The target was the bacterial small ribosomal subunit protein bS6: MNKYELALVVNAKIEDDARAAVVEKAKEYVTRAGGTITEVEEWGKKKLAYEIQKMSEGFFYFIQFDASASAPAQIEHKVRIMDNVLRFLCVRKDEA

The starting binder was an antibody Fv: VH: EVTLKESGPALVKPTQTLTLTCTFSGFSLSDPNFGVGWIRQPPGKALEWLANIMHDDAKMYNPSLKNRLTISKDTSKNQVVLTMTNMDPVDTATYYCARVEFLSIDVWGQGTMVTVSS VL: DIQMTQSPSSLSASVGDRVTITCLASEDIDTTLAWYQQKPGKAPKLLIYAASRSYSGVPSRFSGSGSGTDYTLTISSLQPEDFATYYCQQHIAPPLTFGGGTKVEIK

Structure prediction before any mutation:
Amino acid sequence: MNKYELALVVNAKIEDDARAAVVEKAKEYVTRAGGTITEVEEWGKKKLAYEIQKMSEGFFYFIQFDASASAPAQIEHKVRIMDNVLRFLCVRKDEA
Amino acid sequence: EVTLKESGPALVKPTQTLTLTCTFSGFSLSDPNFGVGWIRQPPGKALEWLANIMHDDAKMYNPSLKNRLTISKDTSKNQVVLTMTNMDPVDTATYYCARVEFLSIDVWGQGTMVTVSS
Amino acid sequence: DIQMTQSPSSLSASVGDRVTITCLASEDIDTTLAWYQQKPGKAPKLLIYAASRSYSGVPSRFSGSGSGTDYTLTISSLQPEDFATYYCQQHIAPPLTFGGGTKVEIK
């Protein structure tokens, strides 16, 4: 089992309930890939260095989880096609 | 494995236009998470950001060099091209291309040294 | 433009020392900051993103902290392979400016 972090940037122009649903769906993809969520950190709304899909701001979330090495690819495949996810990044956090 | 490699001339004369090509593998600019950027470093000096291009062709340029820089991509060839006009000896530097995401520049090419001299 | 002032510009330290490097932004960058390590003749490598988050494969002795305008990179126990120049970079607004660098030398 390895330690990972999924960073998400979520569309700032959707309602709070819709935004929460995006985050919950991303967490579901983590658990469906066999991951165990250990922490969810919310940064709130932040400026973007450039426009993404004509958005100059986004809501930032960091989902930390433990999973096997096959999980990141499964999660990324699903998250890549999610509506209202502007950006995502999955990073392995434990030392190699 | 993600890799990027810079190619272009090692020597350019003052006033000429520099054209650099970044060829990369292990990721695609069809992926909305990634872009490619250019950074330079004069010998013995600090890093200087030049430009980024994202999957959707969104472009950002260093304003101090904006009128001299053009960045473009060819997604099917996994290539990004930077042109810089009116080169001057102060532009002598190592030029890096790198993979960009929204929080960092996570994978760098090896760099190519460009000398500007008559 | 957001200026990044990095200090010290250079330092000498012994193996095992705790080293701190600071980066001061001219305005609030809201933790949108990365740290890079560059060894002589090599390209930079990402160490820390989002001010405090370690990139893949980065040894646990490297840590980042800070908020607002003040940021710090700490090496808890300096190793011989940590001889390098370290740069901060803000990612909140173009131009995506770097600090001036901190050269770390082993005594």

All structures and binding effects described here were computed, and none was measured. Numbering is sequential along each chain. Binder residues are marked heavy or light, and all others belong to the target.

The site lay mostly on the target's β-strands and adjoining loops. The heavy chain covered a hydrophobic patch including Val9, Phe60, Phe62 and Leu89, and also reached Tyr50 and Arg80. The light chain met Trp43, the acidic Glu5 and Glu41, the basic Lys46 and Lys47, and the C-terminal tail. Each trial was compared with the parent sequence, meaning the best design up to that point.

## Trial 1: light 30

Changing light aspartate 30 to tryptophan, in CDR-L1, ranked worse. The aspartate had formed a salt bridge with Lys46, whereas the variant could not be placed on the target with confidence. Trading a complementary charge for a bulky ring was the likely cost, and the aspartate stayed.

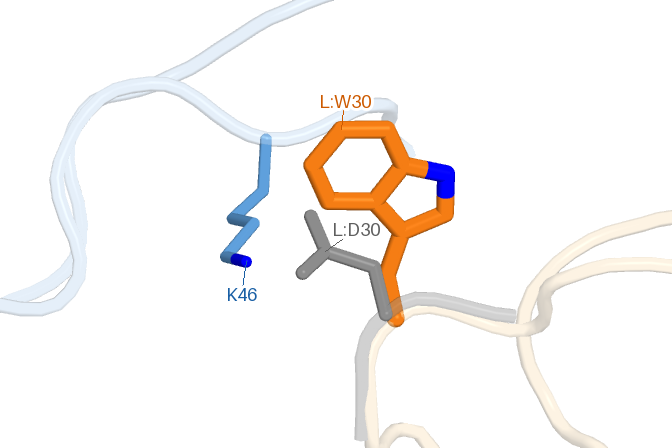
Light aspartate 30 to tryptophan beside Lys46, with the old side chain gray, the new one orange and target residues blue. Only one of the repeated predictions is pictured each time, with dashes for its possible hydrogen bonds; the description keeps to bonds found in a majority of the models.

## Trial 2: light 49

The framework replacement of light tyrosine 49 to lysine was predicted to diminish binding sharply and was dropped. The tyrosine had hydrogen-bonded to Glu5 and rested against Val91. Lysine could in principle pair with Glu5, but no reliable complex emerged, suggesting that a flexible cation could not stand in for the ring and its hydroxyl.

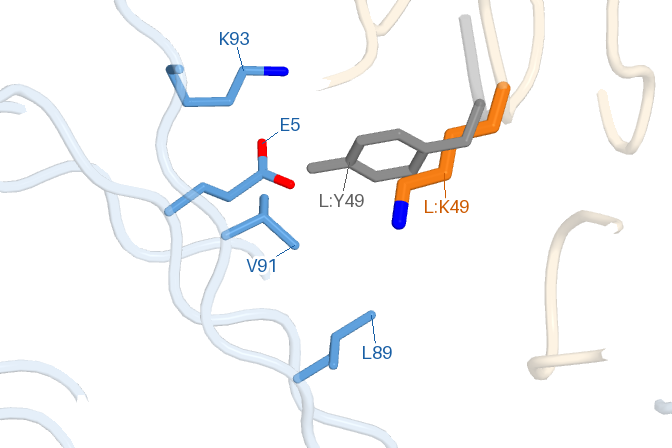
Light tyrosine 49 to lysine, with Glu5, Leu89, Val91 and Lys93.

## Trial 3: light 92

In CDR-L3, light isoleucine 92 to tyrosine left the ranking about the same. Both side chains lay against Lys47, so the ring appeared to add little in this setting. The parent sequence was unchanged.

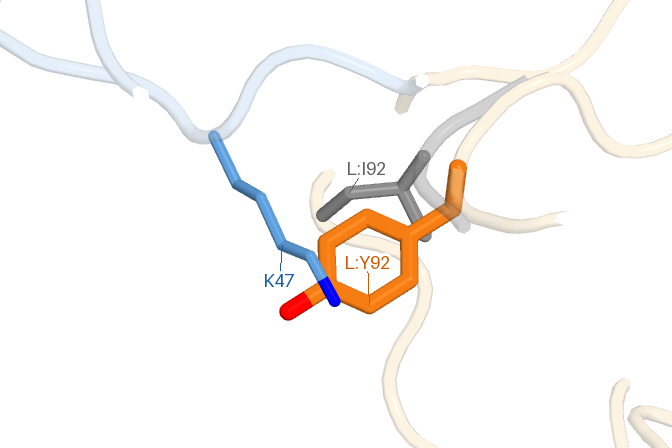
Light isoleucine 92 to tyrosine beside Lys47.

## Trial 4: heavy 101

Shortening heavy glutamate 101 to aspartate, in CDR-H3, made no appreciable difference to the ranking and was not kept. Glutamate had leaned on Leu89, which aspartate only grazed. Either way, a negative charge remained near a hydrophobic side chain.

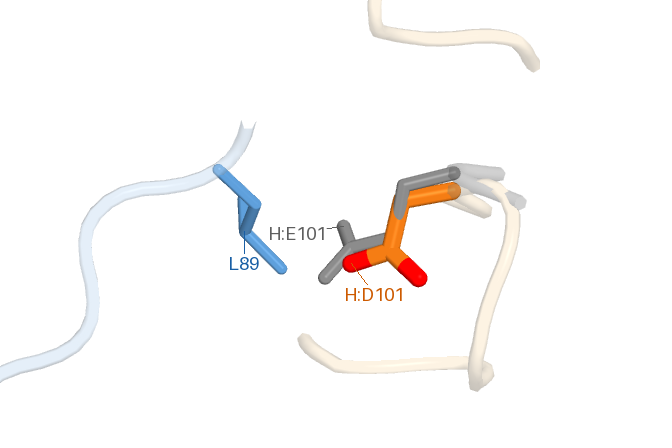
Heavy glutamate 101 to aspartate beside Leu89.

## Trial 5: heavy 102 and light 92

Heavy phenylalanine 102 to tyrosine, combined with light isoleucine 92 to valine, ranked far worse. The CDR-H3 phenylalanine had nestled among Val9, Phe60, Arg87 and Phe88, and the isoleucine had touched Lys47. The variant had no dependable binding geometry. Burying a hydroxyl in a largely nonpolar pocket may have been costly, but neither replacement was tested alone, and both were discarded.

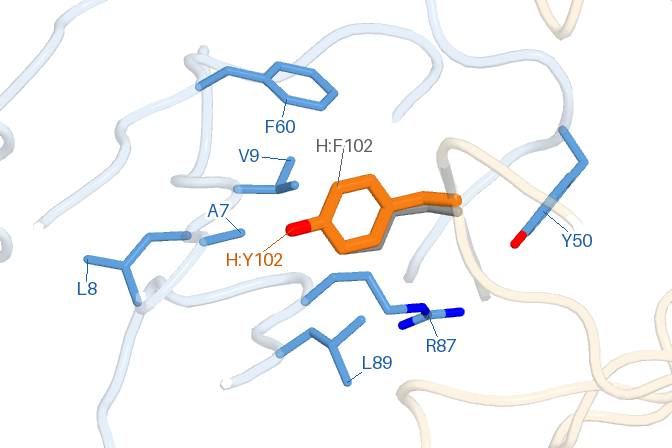
Heavy phenylalanine 102 to tyrosine, with target residues including Ala7, Val9, Phe60, Arg87 and Leu89.

## Trial 6: light 53

Changing light arginine 53 to tyrosine, in CDR-L2, was predicted to diminish binding greatly. Arginine had formed salt bridges with Glu5 and Glu41 while lying against Phe62. The variant's placement was uncertain, plausibly because a neutral ring could not balance the acidic pair. Arginine was retained.

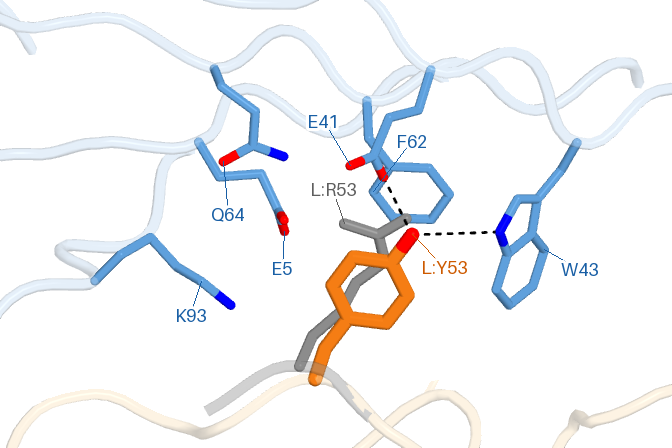
Light arginine 53 to tyrosine, with Glu5, Glu41, Trp43 and Phe62 among the residues drawn.

## Trial 7: light 32

In CDR-L1, light threonine 32 to phenylalanine ranked better and entered the parent sequence. Threonine had made no lasting contact, while the ring reached Trp43, Lys46 and Phe60, probably filling an open space along that aromatic surface. Elsewhere, heavy Ala58 gained contact with Tyr50, heavy Phe102 lost Phe88, and heavy Leu103 lost Phe60.

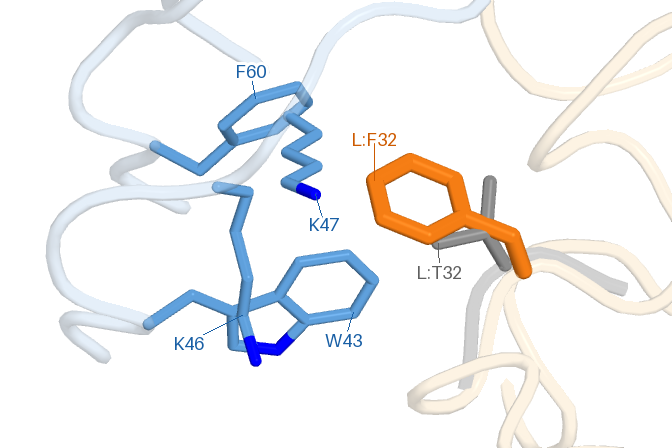
Light threonine 32 to phenylalanine, with Trp43, Lys46, Lys47 and Phe60.

## Trial 8: heavy 54

Heavy methionine 54 to phenylalanine, in CDR-H2, ranked about level with the parent sequence and was set aside. Either residue sat against Tyr50, although the variant lost the contact between heavy Ala58 and that tyrosine. One hydrophobic side chain seemed to serve about as well as the other.

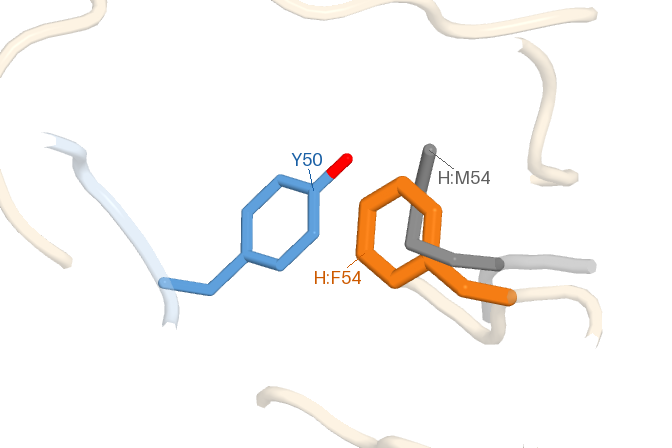
Heavy methionine 54 to phenylalanine beside Tyr50.

## Trial 9: light 92 and 93

Together, light isoleucine 92 to tyrosine and light alanine 93 to serine were predicted to boost binding, and both were carried forward. In this parent sequence, the isoleucine only brushed Leu48 and Ala49, whereas tyrosine lay against Lys47 and made a backbone hydrogen bond to it. The alanine had skimmed Ala49, and serine made similarly faint contact with Lys47 and Ala49. Heavy Ala58 lost its contact with Tyr50.

The closer fit at Lys47 may have helped. However, the same tyrosine had been neutral in trial 3, before light Phe32 was present, so the gain could not be assigned to either replacement alone.

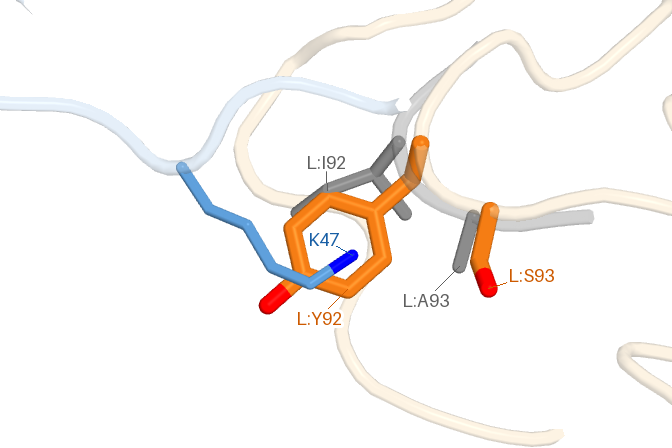
Light isoleucine 92 to tyrosine and light alanine 93 to serine, with Lys47.

## Trial 10: heavy 103 and light 49

Pairing heavy leucine 103 to isoleucine with light tyrosine 49 to glycine ranked far worse, and neither was kept. The CDR-H3 leucine had pressed against Phe62, while isoleucine scarcely reached Phe60. Glycine gave up the tyrosine's hydrogen bonds to Glu5 and Lys93 and its contact with Val91.

Hydrogen bonds from light Ser56 to Arg92 and light Tyr92 to Lys47 also disappeared, and light Arg53 sat near the like-charged Lys93. Heavy Phe102 gained contact with Ala7. Either replacement could have contributed to the decline.

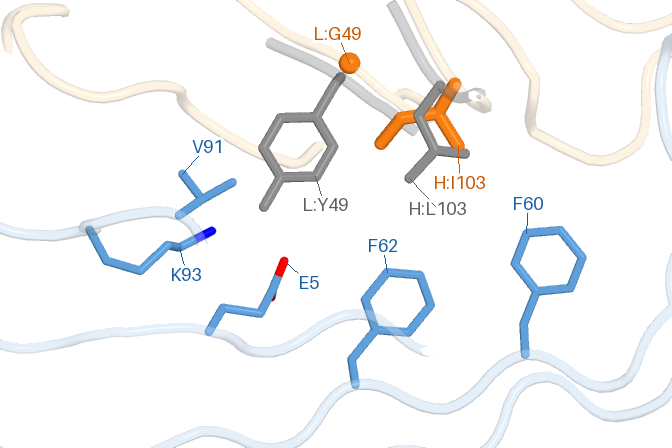
Light tyrosine 49 to glycine and heavy leucine 103 to isoleucine, with Glu5, Phe60, Phe62, Val91 and Lys93.

## Trial 11: light 92

Light tyrosine 92 to aspartate was predicted to diminish binding severely and was rejected. Tyrosine had held Lys47 through packing and a backbone hydrogen bond. An acid might seem a natural partner for lysine, but the variant gave no trustworthy complex. This position may depend more on nonpolar bulk against the lysine than on charge pairing.

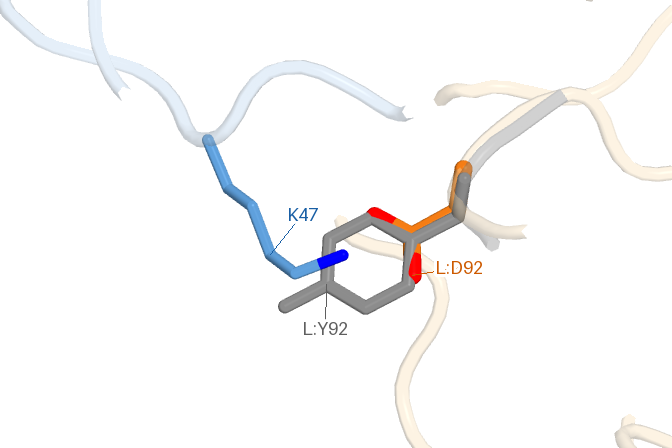
Light tyrosine 92 to aspartate beside Lys47, with the variant overlaid on the pose of the parent sequence.

## Trial 12: light 49

With light tyrosine 49 to asparagine, the design ranked far worse, so tyrosine stayed. Although asparagine can form hydrogen bonds, it was apparently too short to reach Glu5, Val91 or Lys93. Light Phe32 also lost Trp43, which light Arg53 now touched, and light Tyr92 lost its backbone bond to Lys47.

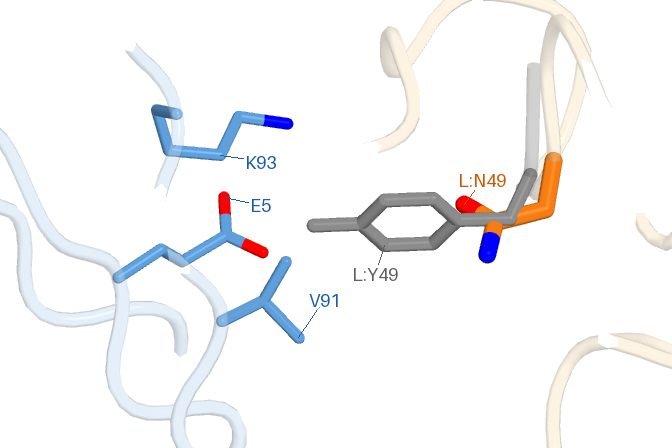
Light tyrosine 49 to asparagine, with Glu5, Val91 and Lys93.

## Trial 13: heavy 101

Heavy glutamate 101 to threonine ranked better and joined the parent sequence. Both residues rested on Leu89, so the contacts did not explain the gain. Since aspartate had made no difference, removing the negative charge beside a hydrophobic surface was a likelier cause than shortening the side chain.

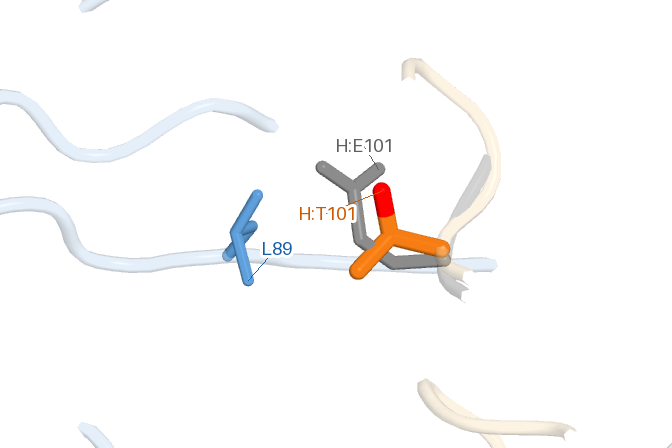
Heavy glutamate 101 to threonine beside Leu89.

## Trial 14: light 32

Changing light phenylalanine 32 to methionine left predicted binding essentially unchanged, and phenylalanine was retained. Methionine kept the contact with Phe60 but not those with Trp43 and Lys46. Its neighbors may have compensated: light Arg53 met Trp43, light Thr31 hydrogen-bonded to Lys46, and light Asp30 traded packing for a backbone bond to that lysine. Heavy Phe102 lost contact with Leu89. Taken with trial 7, this suggested that hydrophobic reach toward Phe60 mattered more than aromaticity.

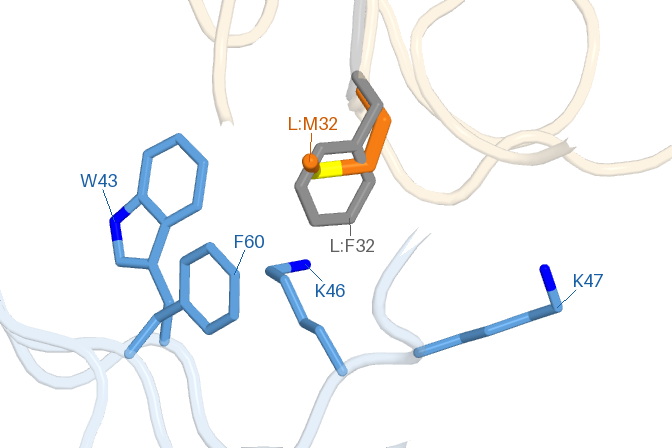
Light phenylalanine 32 to methionine, with Trp43, Lys46, Lys47 and Phe60.

## Trial 15: light 53

Light arginine 53 to threonine ranked far worse and was dropped. Threonine touched only Lys93, giving up Phe62 and the salt bridges to Glu5 and Glu41. Hydrogen bonds from light Tyr49 and light Ser54 to Lys93, and from light Ser56 to Arg92, vanished too. As in trial 6, the acidic pair appeared to need a long, positively charged partner.

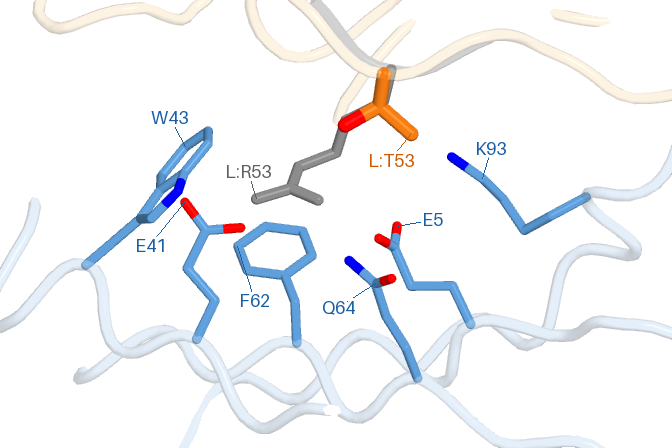
Light arginine 53 to threonine, with target residues including Glu5, Glu41, Phe62 and Lys93.

## Trial 16: light 49

The replacement of light tyrosine 49 to valine was predicted to diminish binding and was not adopted. Valine kept none of the contacts with Glu5, Val91 and Lys93, and light Ser56 lost its bond to the Arg92 backbone. A small hydrophobic residue presumably lacked both the reach and the polar tip that tyrosine supplied.

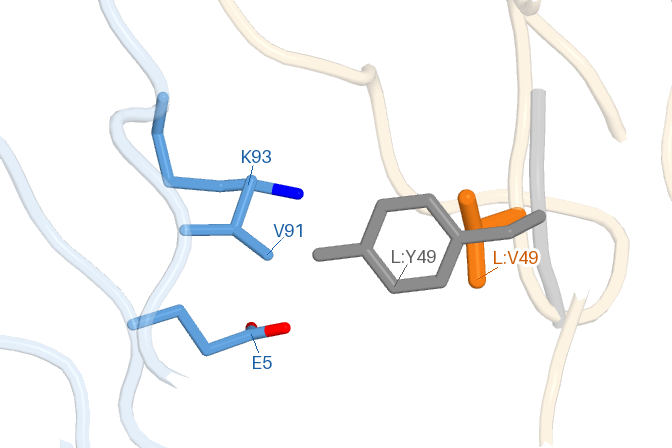
Light tyrosine 49 to valine, with Glu5, Val91 and Lys93.

## Trial 17: heavy 60

In CDR-H2, heavy methionine 60 to tyrosine ranked far better and was kept. Both residues lay against Tyr50, but with the new ring in place, heavy Asn52 hydrogen-bonded to Tyr50, heavy Val100 closed against it, and heavy His55 reached Ile52. The more rigid side chain may have seated this target loop more snugly against the heavy chain.

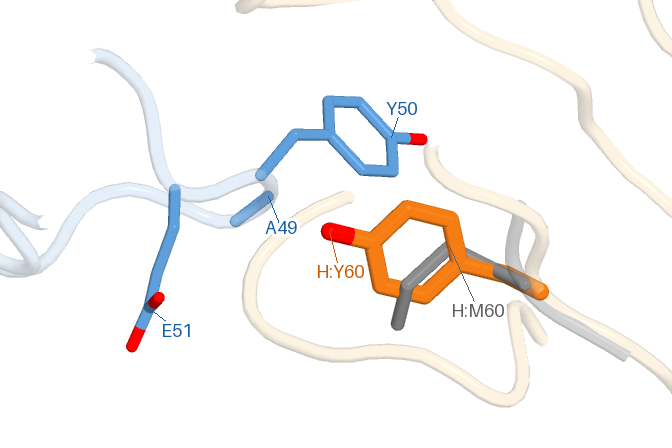
Heavy methionine 60 to tyrosine, with Ala49, Tyr50 and Glu51.

## The resulting design

The best design carried heavy Tyr60 and Thr101 together with light Phe32, Tyr92 and Ser93. It ranked far better than the start, and its interface was predicted with confidence.

Its sequence was: VH: EVTLKESGPALVKPTQTLTLTCTFSGFSLSDPNFGVGWIRQPPGKALEWLANIMHDDAKYYNPSLKNRLTISKDTSKNQVVLTMTNMDPVDTATYYCARVTFLSIDVWGQGTMVTVSS VL: DIQMTQSPSSLSASVGDRVTITCLASEDIDTFLAWYQQKPGKAPKLLIYAASRSYSGVPSRFSGSGSGTDYTLTISSLQPEDFATYYCQQHYSPPLTFGGGTKVEIK

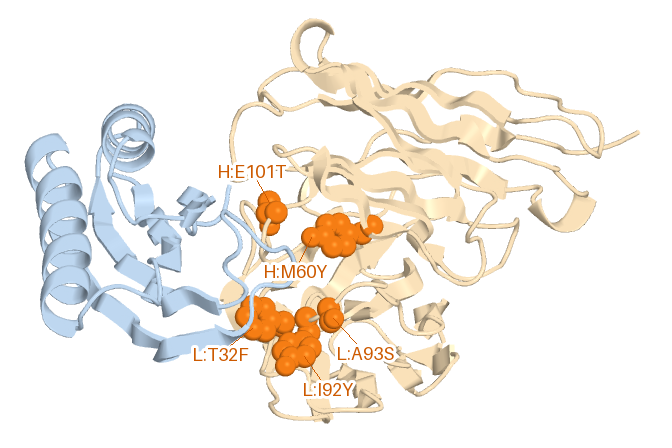
The whole final complex, with the target pale blue, the binder pale orange and side chains that differ from the start as orange spheres.

## What the target wants from a binder

The predictions favored tyrosine at light 49, spanning Glu5, Val91 and Lys93, and arginine at light 53, pairing with Glu5 and Glu41. Every variant that altered either ranked worse. Aspartate at light 30, opposite Lys46, was also preferred to a bulky neutral ring.

On the hydrophobic face, they favored a sizable nonpolar residue at light 32, either phenylalanine or methionine, and uncharged threonine at heavy 101 beside Leu89. Heavy Phe102 occupied the center of this patch, although its contribution was never isolated. Around Tyr50, they strongly favored tyrosine at heavy 60, while heavy 54 accepted methionine or phenylalanine. Near Lys47, they favored light Tyr92 together with light Ser93.

The changes to avoid, by these predictions, were removing the ring at light 49, removing the charge at light 53, and placing an acid at light 92 merely because a lysine lies nearby.